The target was a DNA/RNA non-specific endonuclease from Burkholderiaceae.

Target sequence: MPQDPSNNRSIWSRIEEAVRRLTEESGEAYVVTGPLFSGRQLQTIGESRVLVPTQLYKVVYLPQRQIAFAVVVENMPTKTYTMKTVRELEAMSGLAFPGIPDALKDKRIGGLRGV

Starting binder sequence: QENLSSEEVQERISEKIQEIAEEEGKSPQQVFGDSNIVKRYRGGQFEFDYKSFRNYLKKHGVDLSDRNVLKFLVLMGLLSPEEFEEALQ

Co-folded model of the target and the binder:
Amino acid sequence: MPQDPSNNRSIWSRIEEAVRRLTEESGEAYVVTGPLFSGRQLQTIGESRVLVPTQLYKVVYLPQRQIAFAVVVENMPTKTYTMKTVRELEAMSGLAFPGIPDALKDKRIGGLRGV
Amino acid sequence: QENLSSEEVQERISEKIQEIAEEEGKSPQQVFGDSNIVKRYRGGQFEFDYKSFRNYLKKHGVDLSDRNVLKFLVLMGLLSPEEFEEALQ
């Protein structure tokens, strides 16, 4: 049986390594990493003085390849991640990425190599 | 300059972020986005611009050391412990 990748590294760490490799292969890259706070969990935490993210996101823009995309991971133990378009991330989060050309915001990639 | 506990750091920054969010009619992630936290590719490595986040907090009345800001980023899952140590060198 293949060893469970979570025994070696978190899924987030593997995503960060994969994005680093992609940017090294692609030249100039712009990467934004941040938290999301969604739904009923925020209301429960909003009475406390501590914010706890429900997800983490990474947005990647590679101007030389003319692609952009987003990756979202639940802030919990998991082996899965979700690829999103930049526009999908904007819609779910209320964030805006005006530095990314609008034409690229609907582009997709199917996944990250080696993750 | 003071090394605050993880709880103190989370409470101070979380309270300020939520205060700003309420005042501006934004979600907490939108307030984080306003702070312009960005990892950039540089010399084969990504580097956090945590100083922009620190300056944003300072403009809003929360003046914390680099160490405490970096500690918060680790607690949020935005920065690994390894990246934290590297940033302090």

All structures and binding effects reported here came from computation rather than measurement.

## Design 1: Q18I

Gln18, in the binder's first helix, packed against target Leu51. Variant Q18I had a predicted affinity similar to that of the starting design, which remained the incumbent. Isoleucine also reached target Leu42 and Arg49, but the broader contact brought no evident benefit.

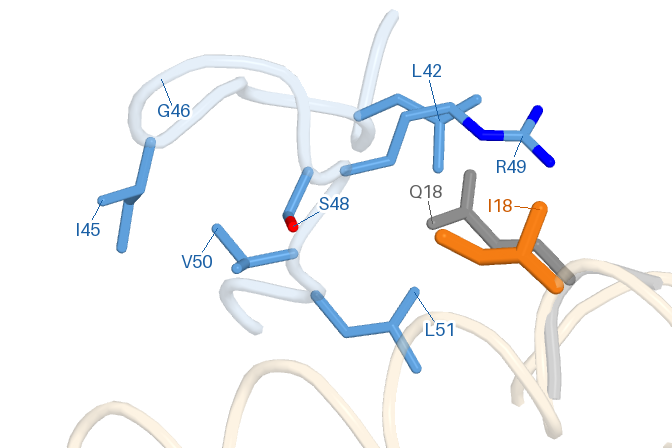
Q18I near target Leu42, Arg49 and Leu51, with the old side chain in gray, the new in orange and target residues in blue. Throughout, dashed lines are the polar contacts of just the one model drawn; the discussion ignores those that don't recur across predictions.

## Design 2: K39M

Binder Lys39 formed a salt bridge with target Glu16 and a backbone hydrogen bond with Val31, and lay near the like-charged Lys58. K39M appeared inconsequential for modelled binding and was not retained. Methionine kept the backbone bond, and removing the charge may have cancelled attraction and repulsion together.

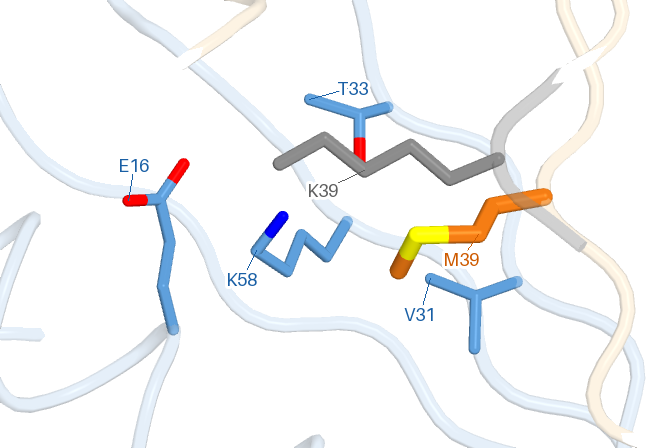
K39M with target Glu16, Val31, Thr33 and Lys58.

## Design 3: E11R

Glu11, in the first helix, only grazed target Val50. In the computational screen, E11R was predicted to leave binding essentially unchanged, and the incumbent stood. Arginine packed against target Ser48, and tolerance of the charge reversal suggested a permissive position.

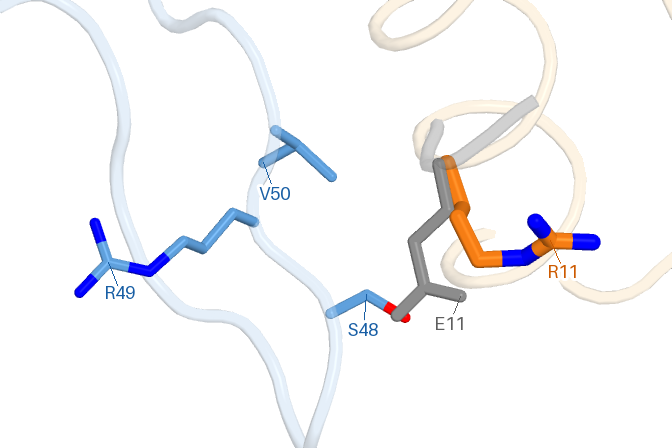
E11R beside target Ser48, Arg49 and Val50.

## Design 4: E82R

Glu82, in the binder's fifth helix, had no stable target contact. Calculations indicated that E82R favored complex formation, and this design became the incumbent. Arginine formed a salt bridge with target Glu24 and packed against Arg20 despite their like charges. The new ion pair plausibly explained the gain, although elsewhere binder Arg40 also paired with target Glu28 and binder Lys39 lost its bridge.

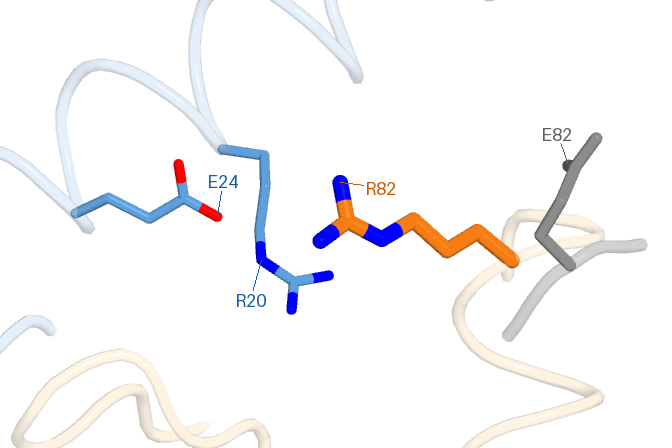
E82R with target Arg20 and Glu24, the old binder superposed on the new pose.

## Design 5: R82Y

R82Y replaced the arginine that engaged target Glu24 and Arg20. The variant's predicted affinity was lower than the incumbent's, and it was discarded. Tyrosine merely brushed Arg20 and could form no salt bridge, suggesting that positive charge mattered more than bulk.

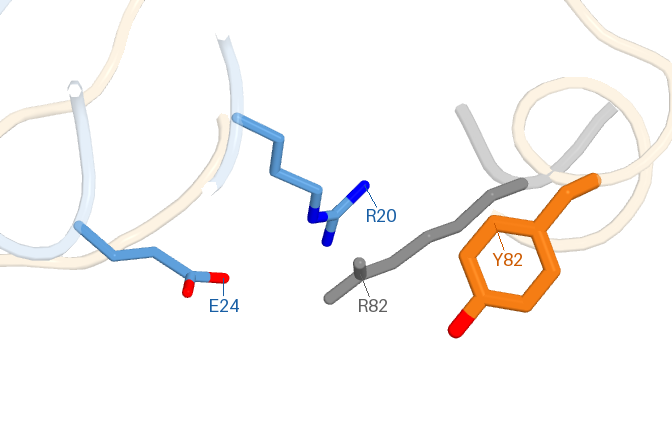
R82Y with target Arg20 and Glu24.

## Design 6: Q18D/R82N

In the incumbent, Gln18 packed against target Leu42 and Leu51, while Arg82 paired with target Glu24. Q18D/R82N appeared unfavorable to modelled binding and was rejected. Asp18 gained a salt bridge with target Arg40 but left Leu51, and Asn82 made no lasting contact. Losing the Glu24 pairing was a likely cause, though neither substitution was tested alone.

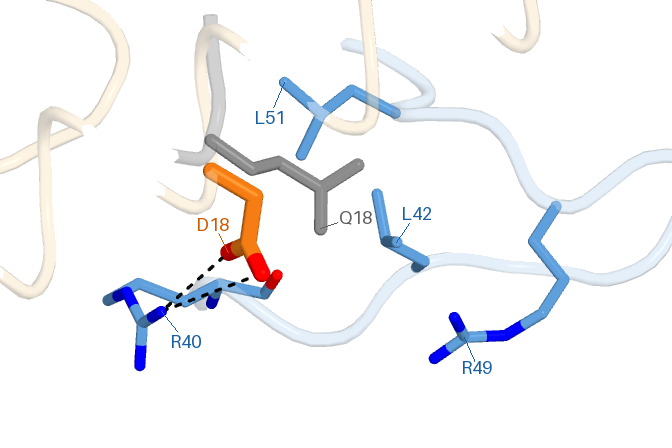
Q18D among target Arg40, Leu42, Arg49 and Leu51.

## Design 7: Q30A/R40S

Binder Gln30 packed against target Gly94 and hydrogen-bonded to its backbone, while binder Arg40 paired with target Glu28 and rested on Tyr30. Q30A/R40S was predicted to weaken binding and was not adopted. Ala30 only skimmed target Leu95, and Ser40 kept the Tyr30 contact without the salt bridge. Either shortened side chain could have been responsible.

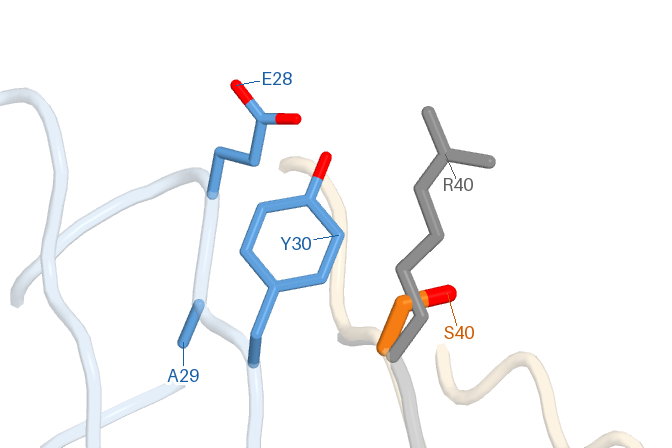
R40S beside target Glu28, Ala29 and Tyr30.

## Design 8: Q29M/E86N

Binder Gln29 packed against target Leu36 and Leu95 and hydrogen-bonded to the backbones of Phe37 and Ser93, while binder Glu86 paired with target Arg20. Calculations indicated that Q29M/E86N strongly disfavored complex formation, so the incumbent stood. Met29 packed in the same site without the hydrogen bonds, Asn86 lost the salt bridge, and binder Gln30 disengaged from target Gly94. These polar losses probably contributed, in unknown proportions.

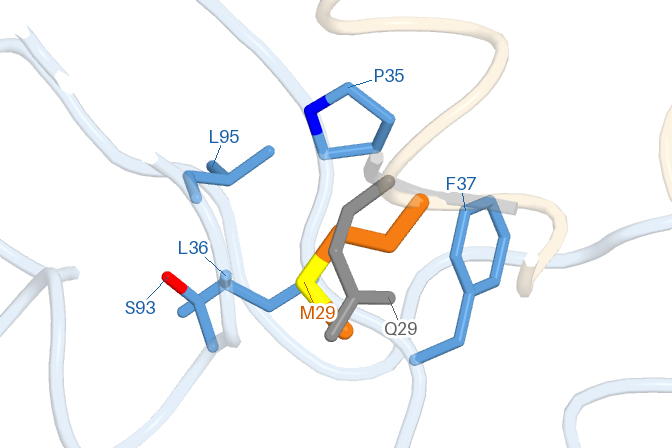
Q29M among target Leu36, Phe37, Ser93 and Leu95.

## Design 9: Q18M

Q18M altered the glutamine lying against target Leu42 and Leu51. Predicted affinity was similar to the incumbent's, and the variant was not kept. Methionine touched the same leucines and, like isoleucine, suggested that added hydrophobicity offered little here.

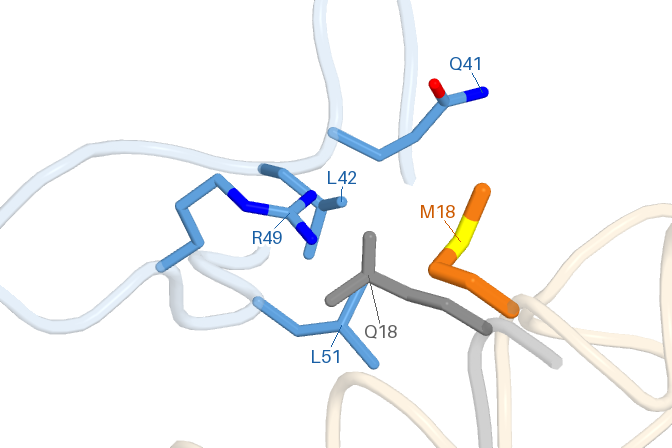
Q18M with target Leu42, Arg49 and Leu51.

## Design 10: K39L

The incumbent's Lys39 packed against and backbone-bonded to target Val31, hydrogen-bonded to Thr33 and lay near Lys58. K39L seemed inconsequential for computed binding and was set aside. Leucine, like methionine, preserved only the backbone bond, implying that the lysine side chain was dispensable.

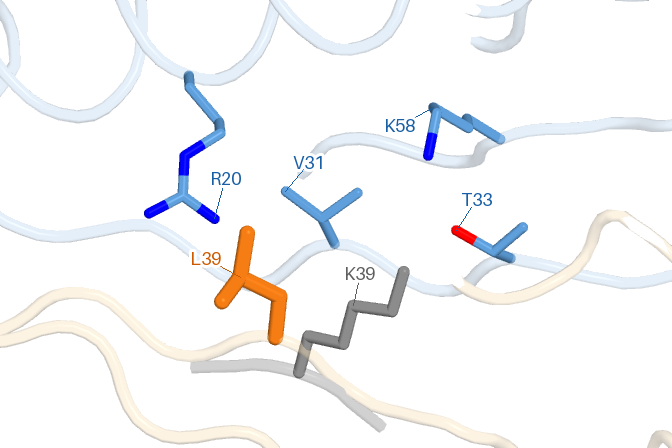
K39L near target Val31, Thr33 and Lys58.

## Design 11: S14D

Ser14, in the first helix, packed against target Val50 and Leu51 and hydrogen-bonded to the Leu51 backbone. The screen predicted that S14D would weaken binding, and serine was retained. Aspartate kept both Leu51 interactions but lost Val50. A charged group, costly to strip of water, probably suited this hydrophobic patch poorly.

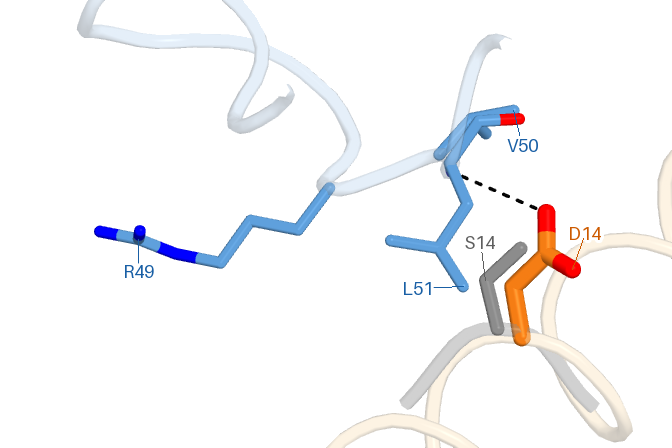
S14D beside target Arg49, Val50 and Leu51.

## Design 12: Q29V/R42L

Binder Gln29 hydrogen-bonded to the target backbone at Phe37 and Ser93, whereas binder Arg42 scarcely reached target Gly27 and Glu28. Calculations indicated that Q29V/R42L was roughly neutral toward complex formation, leaving the incumbent in place. Val29 packed against target Leu36, Phe37, Ser93 and Leu95, and Leu42 against target Glu28. Packing may have replaced the hydrogen bonds, or one substitution may have offset the other. This tolerance cast some suspicion on E86N in design 8.

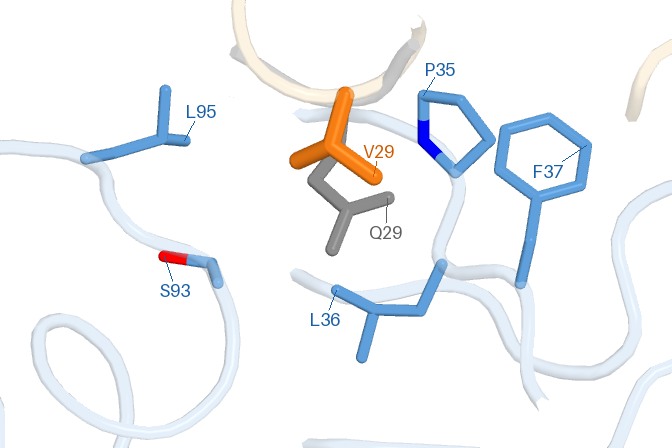
Q29V among target Leu36, Phe37, Ser93 and Leu95.

## Design 13: L78G

Leu78, in a binder loop, packed against target Thr33, Gly34 and Pro35. Variant L78G had a far lower predicted affinity than the incumbent and was rejected. Glycine retained only marginal contact with Thr33, probably leaving this strand uncovered and loosening the loop.

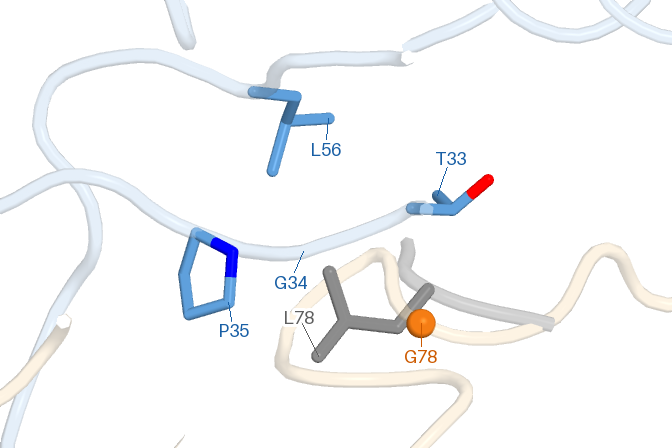
L78G with target Thr33, Gly34 and Pro35.

## Design 14: E15D/Q29W

Binder Glu15 lightly touched target Arg49, while binder Gln29 sat among target Leu36, Phe37, Ser93 and Leu95. E15D/Q29W appeared highly unfavorable to modelled binding and was discarded. The complex could not be modelled reliably, so contacts offered no explanation. Tryptophan may have been too large for the site, but its effect was not isolated.

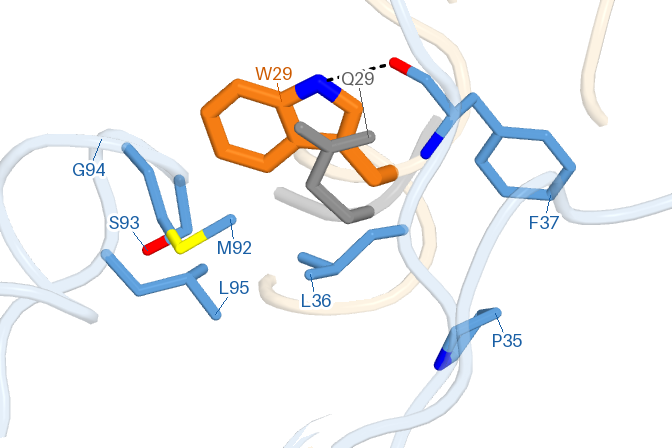
Q29W near target Leu36, Phe37, Ser93 and Leu95.

## Design 15: Q10L/I37L

Gln10, in the first helix, packed against target Val50, and the binder's loop residue Ile37 grazed target Val32. Q10L/I37L was predicted to strengthen binding and became the incumbent. Leu10 contacted target Pro2 as well as Val50, while Leu37 remained marginal. Binder Leu75 and Met76 also gained contacts with target Met1 and Pro2, respectively. Nonpolar packing around the target's N-terminus was a plausible reason, although neither substitution could be credited alone.

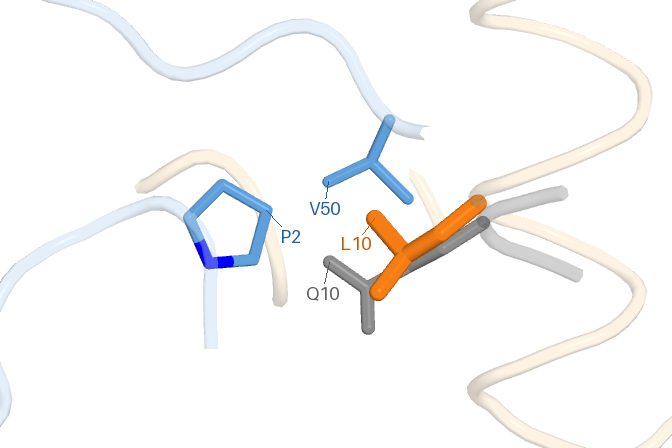
Q10L with target Pro2 and Val50.

## Design 16: F32N/Y41W

Binder Phe32 packed against target Pro35 and Phe37. Binder Tyr41 contacted target Arg20, Thr23, Ala29 and Val31, with a backbone bond to Ala29. Calculations indicated that F32N/Y41W strongly disfavored complex formation, and it was rejected. The pose shifted: Asn32 lost Phe37, while Trp41 left Thr23 and Ala29 and bonded to the Val31 backbone instead. Lost aromatic packing, altered strand pairing or both were the likely causes.

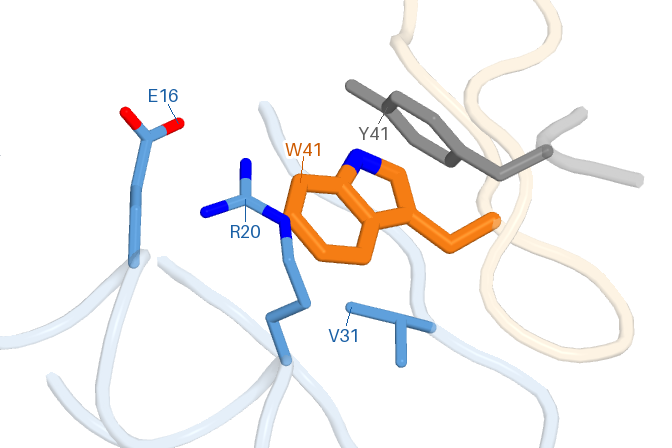
Y41W with target Glu16, Arg20 and Val31, the old binder superposed on the new pose.

## Final design and target preferences

The best design was design 15, which carried Q10L/I37L/E82R. It had a confidently modelled interface and was predicted to bind far better than the starting design.

Final binder sequence: QENLSSEEVLERISEKIQEIAEEEGKSPQQVFGDSNLVKRYRGGQFEFDYKSFRNYLKKHGVDLSDRNVLKFLVLMGLLSPREFEEALQ

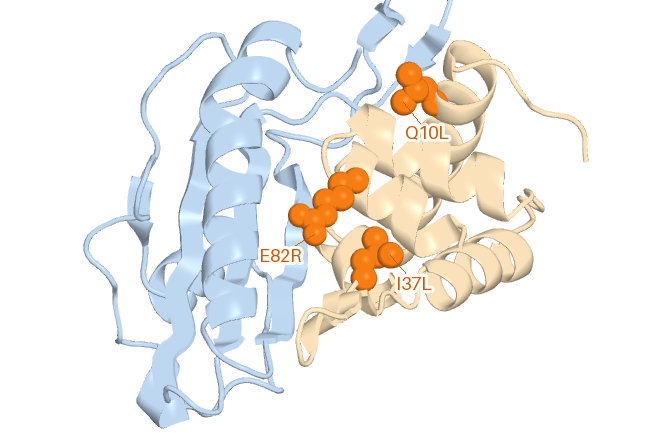
The final complex, with the target in pale blue, the binder in pale orange and side chains differing from the start as orange spheres.

The predictions favored nonpolar coverage of the target's Thr33 to Phe37 segment, supplied by binder Leu78 and Phe32, and backbone pairing of binder residues 39 and 41 with target Val31 and Ala29. Near target Val50 and Leu51, they favored the small, neutral Ser14 and, jointly with Leu37, a leucine at position 10. They also favored charge complementarity, most clearly Arg82 opposite target Glu24 and, on evidence from paired substitutions only, Glu86 opposite target Arg20 and binder Arg40 opposite target Glu28. Gln30 and Tyr41 seemed worth keeping on similarly indirect grounds, and position 29 appeared to suit glutamine or valine.

Binder positions 11, 18 and 39 tolerated single substitutions without predicted gain. The calculations argued against glycine at 78, aspartate at 14 and loss of the positive charge at 82, and more tentatively against tryptophan at 29 or 41 and a small polar residue at 32.